# Editing a minibinder against a head-tail connector

The target is a head-tail connector protein, or possibly one domain of it.

Target sequence: MATEIQIAACKAYMRVDGDEDDELIGQLCDAAAGYLSAAGAERGKDGSARAAQYDLALWALTLHYYDHRDAVGTEAPLPLGVRPIITQLKLTRPTQT

The binder is a helical protein of 76 residues.

Starting sequence: DDDDSDETKTALTIILKTLIIVLKDLAKDSSPEVKDFVDSVLEKVTDKISSTDDDDTIQDIIQEALEEVLEKLEKS

The site is largely helical and nonpolar. It spans the target's A8 to Y13, a second stretch from A49 to L63, and P79 to I85, with charged R15 on a neighboring loop. The binder meets it with helix 1, helix 3 and the loop leading into helix 3. All structures and binding outcomes here are computed, and none has been measured.

## Round 1: T18L, D54W and I62V

The binder's T18, in helix 1, rests against the target's A52, L56 and W59. Its loop residue D54 forms a salt bridge with target R15, and I62 in helix 3 touches target Y13.

The predicted effect of these edits on binding is strongly negative, and the starting design stays. The variant has no reliable placement on the target. Leucine may crowd the space at 18, and tryptophan cannot keep the salt bridge, but neither can be singled out.

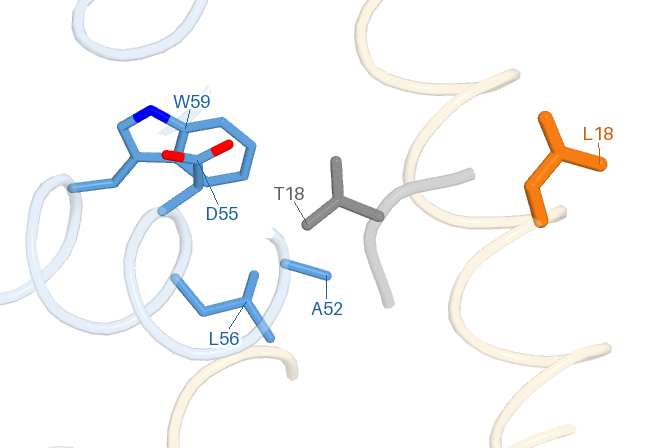
T18L overlaid on the earlier pose near target A52, L56 and W59, with the old side chain gray, the new one orange and target residues blue. Each close-up shows one of several predicted models, with close polar atoms joined by dashes; the text goes by what most predictions agree on, which may be fewer bonds.

## Round 2: A11D, L12H and D56Q

In helix 1, binder A11 touches target A8 and binder L12 touches target A12. The binder's loop residue D56 only grazes target R15.

This set is likely a major setback, with no dependable pose predicted, and is dropped. Target alanines offer no side-chain partner for a charged or polar group, so covering them with aspartate and histidine plausibly costs desolvation energy for little return.

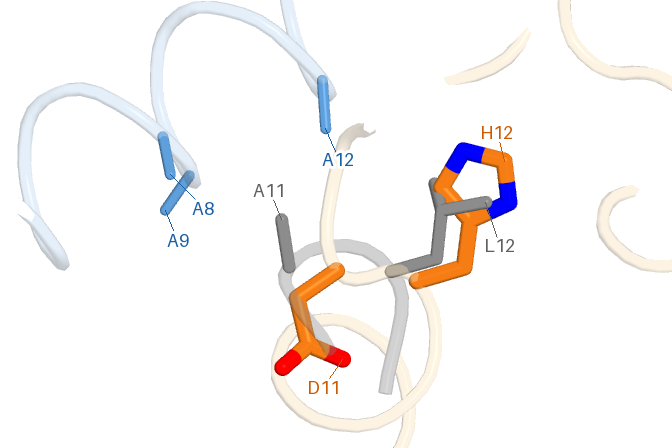
A11D and L12H overlaid on the earlier pose, facing target A8, A9 and A12.

## Round 3: I15W and D54Q

Binder I15 sits in the middle of helix 1's contact face, among the target's A9, A12, Y13 and W59. Binder D54 pairs with target R15.

With both edits in place, the binder is predicted to fall far short of the starting design, which is retained. Its position on the target becomes uncertain. An indole may be too large for so enclosed a spot, and glutamine also removes the charge facing the arginine.

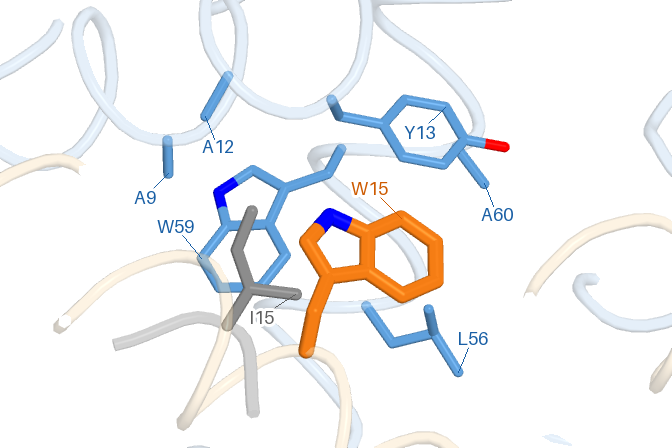
I15W among target A9, A12, Y13, L56, W59 and A60.

## Round 4: I15F and D54S

The same binder positions change: I15, lying between the target's Y13, W59 and nearby alanines, and D54, the partner of target R15.

The pair is computed to be very unfavorable for binding, again without a credible pose, and is discarded. Even the smaller ring may not fit. However, both aromatic substitutions come with loss of D54, so crowding and the missing charge cannot be separated.

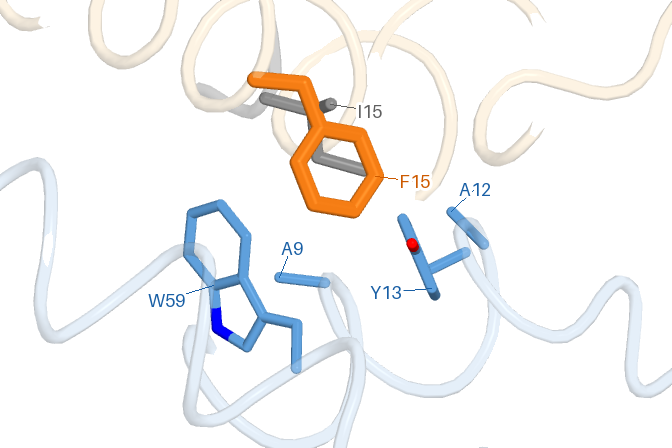
I15F beside target A9, A12, Y13 and W59.

## Round 5: D25N and D56N

Binder D25, farther along helix 1, touches target A49, while binder D56 lies at the fringe of target R15. Each edit swaps an acid for its neutral amide.

By the model's reckoning, this variant is a weaker binder than the starting design, and it is set aside. N25 keeps its contact and adds a hydrogen bond to target Q53, and N56 remains peripheral.

The pose also shifts. Binder Q59 gains a hydrogen bond to the target's A12 backbone and a contact with R15, and binder D60 forms a salt bridge with that arginine. Meanwhile, binder Q59 leaves target Y13 and L63, and binder T18 leaves target L56. The new polar links apparently do not repay the lost packing.

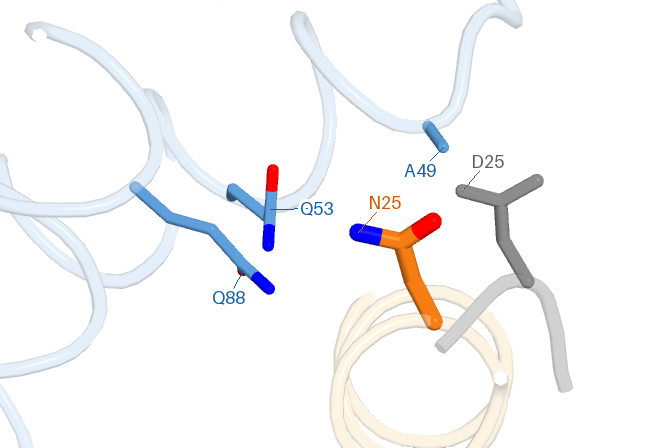
D25N near target A49, Q53 and Q88.

## Round 6: Q59A and I62V

Both edits shorten side chains in helix 3. Binder Q59 lies against target Y13 and L63, and binder I62 also touches Y13.

In this binder, the pair is predicted to boost binding, and it becomes the best design so far. Both new residues still touch target Y13. A59 gives up target L63 but makes a backbone-to-backbone hydrogen bond with the tyrosine. Smaller side chains probably let the helix settle closer, though the gain belongs to the pair. I62V also appeared in round 1, which suggests that the trouble there lay with its companions.

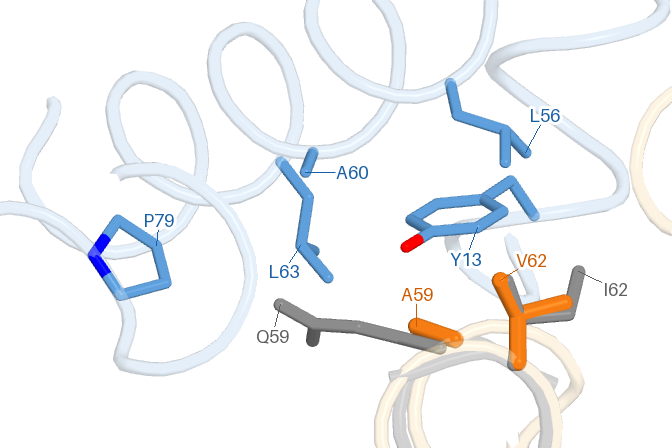
Q59A and I62V with target Y13, L56, A60, L63 and P79.

## Round 7: A11I and Q63Y

Binder A11 faces target A8. Binder Q63, in helix 3, makes only glancing contact with target Y13, A60 and P79.

The expected effect on binding is sharply negative, so the round 6 design stands. No trustworthy arrangement of the complex emerges. Both edits add bulk, and a branched side chain at 11 could hold helix 1 away from the target, although the tyrosine may contribute.

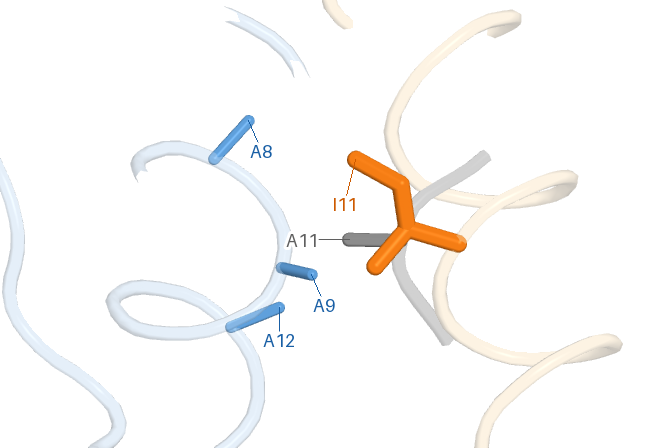
A11I opposite target A8, A9 and A12.

## Round 8: I21A and A59V

Binder I21, in helix 1, covers target A49 and A52. Binder A59 touches target Y13 and shares a backbone hydrogen bond with it.

These edits are likely a severe setback and are not kept. The model cannot place the variant with confidence. Alanine at 21 would leave less nonpolar surface buried, while valine at 59 may obstruct the close approach of the two backbones.

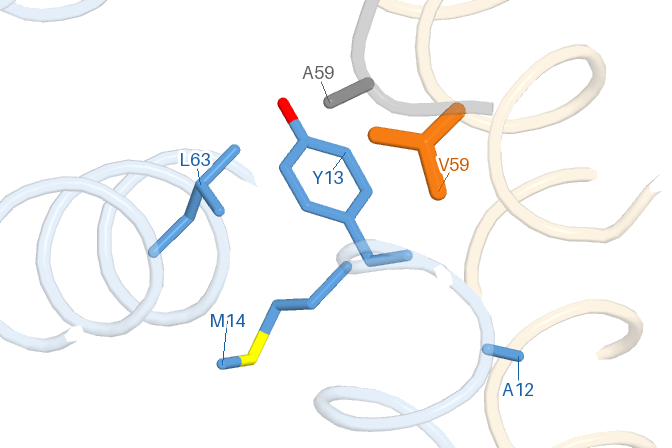
A59V overlaid on the earlier pose, near target A12, Y13, M14 and L63.

## Round 9: T18Y, A59R and L70Q

Binder T18 contacts target A52, L56 and W59, and binder A59 sits against target Y13. Binder L70, late in helix 3, touches target P84.

With these edits in place, the binder is predicted to underperform the best design so far by a wide margin, and all three are dropped. No convincing pose is found. Large side chains at 18 and 59 fit the suspicion that both spots are tight, and the role of Q70 cannot be read from this result.

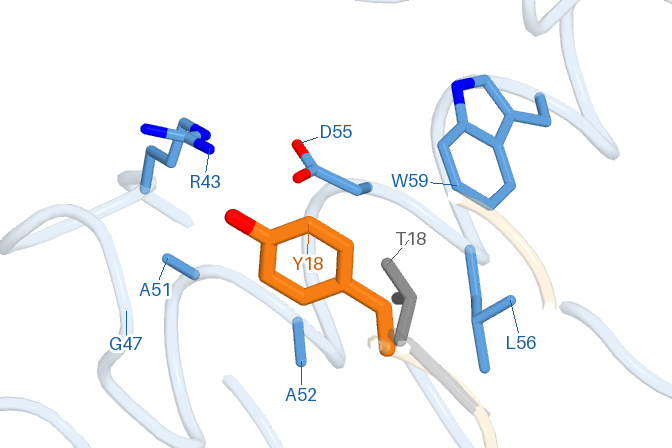
T18Y overlaid on the earlier pose, with target residues including A52, D55, L56 and W59.

## Round 10: I58P and Q63E

Binder I58, at the start of helix 3, touches target Y13. Binder Q63 skims target Y13, A60 and P79.

The pair is computed to be favorable for binding and is carried forward. P58 contacts both A12 and Y13 of the target. E63 lies against target P79 and G81 and hydrogen-bonds to the backbone of G81 and V82.

Proline is well tolerated in a helix's first turn and may steady it. A carboxylate is a good acceptor for exposed backbone NH groups, so E63 plausibly anchors the target loop. Either edit, or both, could supply the gain.

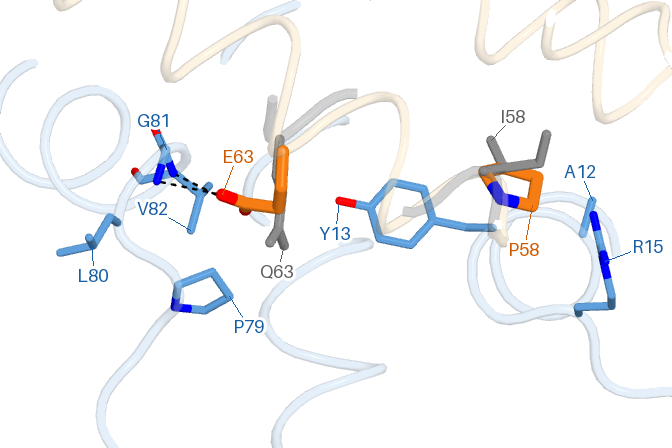
Q63E and I58P with target A12, Y13, R15 and P79 through V82.

## Round 11: A11L and E67D

Binder A11 touches target A8. Binder E67, in helix 3, by now only brushes target L80 and G81.

By the model's reckoning, this variant binds far more weakly than the round 10 design, which remains in place. L11 reaches target A8, A9 and A12, while D67 stays marginal. The contacts do not explain the drop. Still, every replacement for binder A11 has come in a much poorer variant, hinting that this position prefers to stay small.

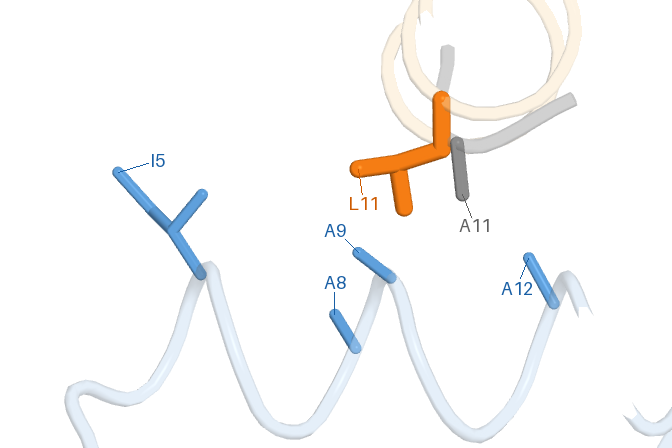
A11L beside target I5, A8, A9 and A12.

## Round 12: D56N, E63A and L66D

Binder D56 now has a backbone hydrogen bond with target R15. Binder E63 touches target P79 and G81 and bonds to the G81 and V82 backbone, and binder L66 in helix 3 also rests on G81.

In this binder, the edits are predicted to reduce binding greatly, leaving no well-defined pose, and they are rejected. Alanine cannot make the glutamate's side-chain hydrogen bonds, and aspartate puts a charge where leucine gave nonpolar contact. Together they probably loosen the hold on the target loop.

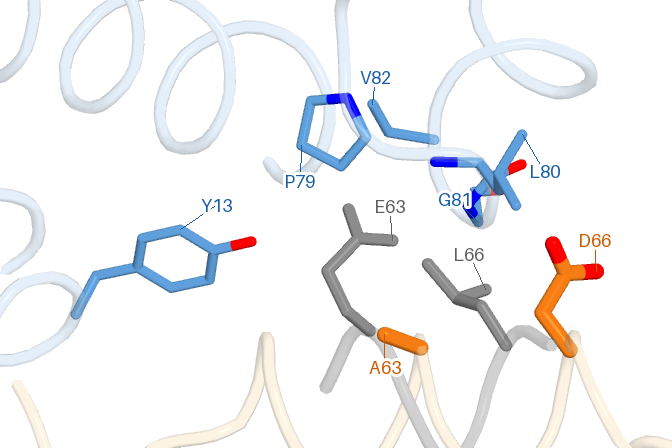
L66D and E63A overlaid on the earlier pose, near target Y13 and P79 through V82.

## Round 13: I15V and E63Y

Binder I15 contacts target A12, Y13 and W59, and binder E63 is hydrogen-bonded to the target's G81 and V82 backbone.

The computed effect on binding is negative, so the round 10 design continues. V15 keeps target Y13 and W59 but loses A12. Y63 touches target A60 and G81 without the hydrogen bonds, and binder V62 picks up target L56. The added packing seems insufficient to offset a smaller residue at 15 and the lost bonds at 63.

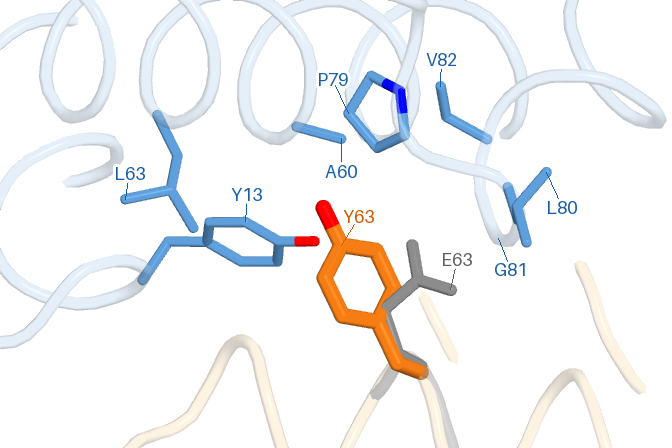
E63Y with target Y13, A60, L63 and P79 through V82.

## Round 14: T18A, D55P and L70Q

Binder T18 sits against target A52, L56 and W59. The binder's loop residue D55 scarcely reaches target R15, and its L70 touches target G81 and P84.

This set is likely an improvement in predicted binding and becomes the best design so far. A18 keeps all of threonine's partners, P55 stays at the edge of target R15, and Q70 trades packing for a hydrogen bond to the target's G81 backbone.

Alanine favors a helix and avoids burying a hydroxyl, which agrees with the poor showing of leucine and tyrosine at 18. Proline may stiffen the loop. Individual contributions remain unresolved, but L70Q now looks an unlikely culprit for round 9.

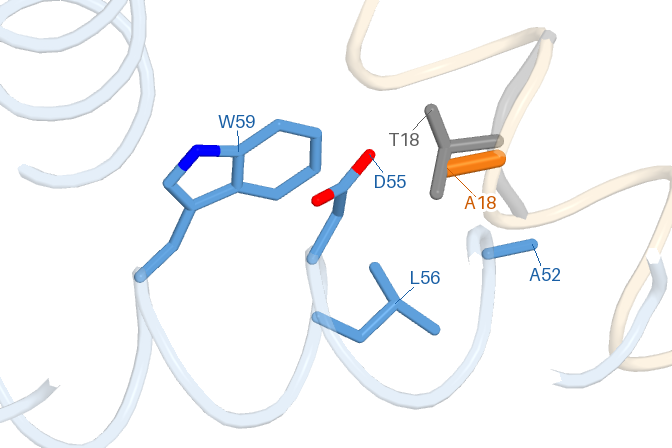
T18A beside target A52, D55, L56 and W59.

## Round 15: E67V and E68Q

In helix 3, binder E67 touches target L80, while binder E68 has no persistent contact with the target.

With these edits in place, the binder is predicted to roughly match the round 14 design, which is kept. V67 still touches target L80, and Q68 stays unengaged. Elsewhere, a hydrogen bond between binder D25 and target Q53 disappears. Neither glutamate's charge seems essential here.

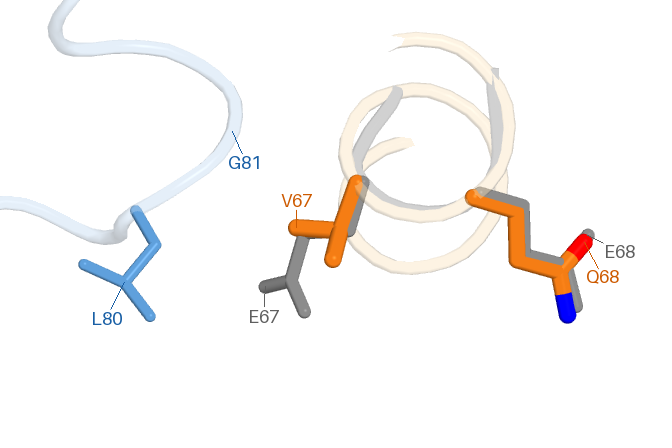
E67V and E68Q with target L80 and G81.

## Round 16: P55W and A59L

Binder P55 is only lightly in touch with target R15. Binder A59 lies against target Y13, with their backbones hydrogen-bonded.

The pair is expected to be highly unfavorable for binding and is not adopted. No stable placement is predicted. Tryptophan may disturb the loop, but leucine joins valine and arginine as a larger residue at 59 in a much poorer variant, which points toward crowding.

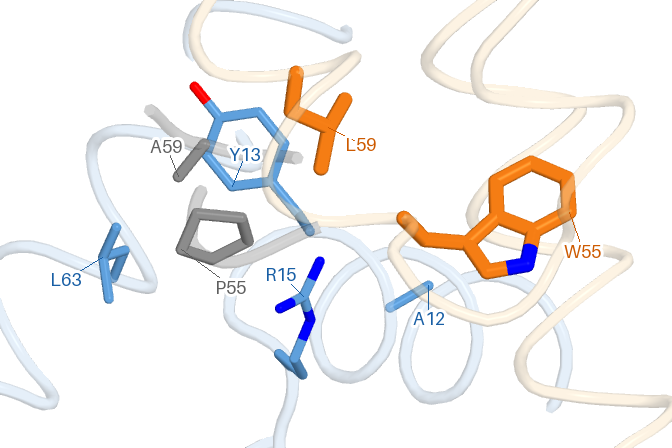
A59L and P55W overlaid on the earlier pose, near target A12, Y13, R15 and L63.

## The resulting design and the target's preferences

The round 14 design is the best overall. It carries T18A, D55P, I58P, Q59A, I62V, Q63E and L70Q, has a confidently modelled interface, and is predicted to bind far better than the starting design.

Final sequence: DDDDSDETKTALTIILKALIIVLKDLAKDSSPEVKDFVDSVLEKVTDKISSTDDPDTPADIVEEALEEVQEKLEKS

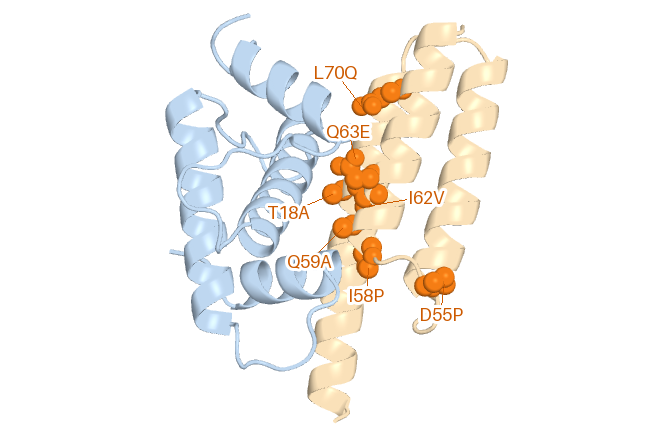
The whole final complex, with the target pale blue, the binder pale orange and side chains that differ from the start as orange spheres.

Because the edits came in groups, each positional preference is an inference. On binder helix 1, the predictions favor a close-fitting nonpolar face: alanine at 11 against target A8, leucine at 12 against A12, isoleucine at 15 against Y13 and W59, and alanine at 18 against A52, L56 and W59. The binder's I14, I21 and V22 complete that face.

On helix 3, they favor compact binder residues around target Y13, namely P58, A59 and V62. At the target's G81 loop, they favor side chains that can hydrogen-bond to backbone, binder E63 and Q70, with nonpolar L66 between them. The binder's D54 and D56, which end up with backbone hydrogen bonds to target R15, are best left alone, while 67 and 68 appear to allow some variation.

The predictions argue against enlarging binder positions 11, 15, 18 or 59, putting charge on the nonpolar contacts at 11 or 66, and giving up the hydrogen bonds at 63.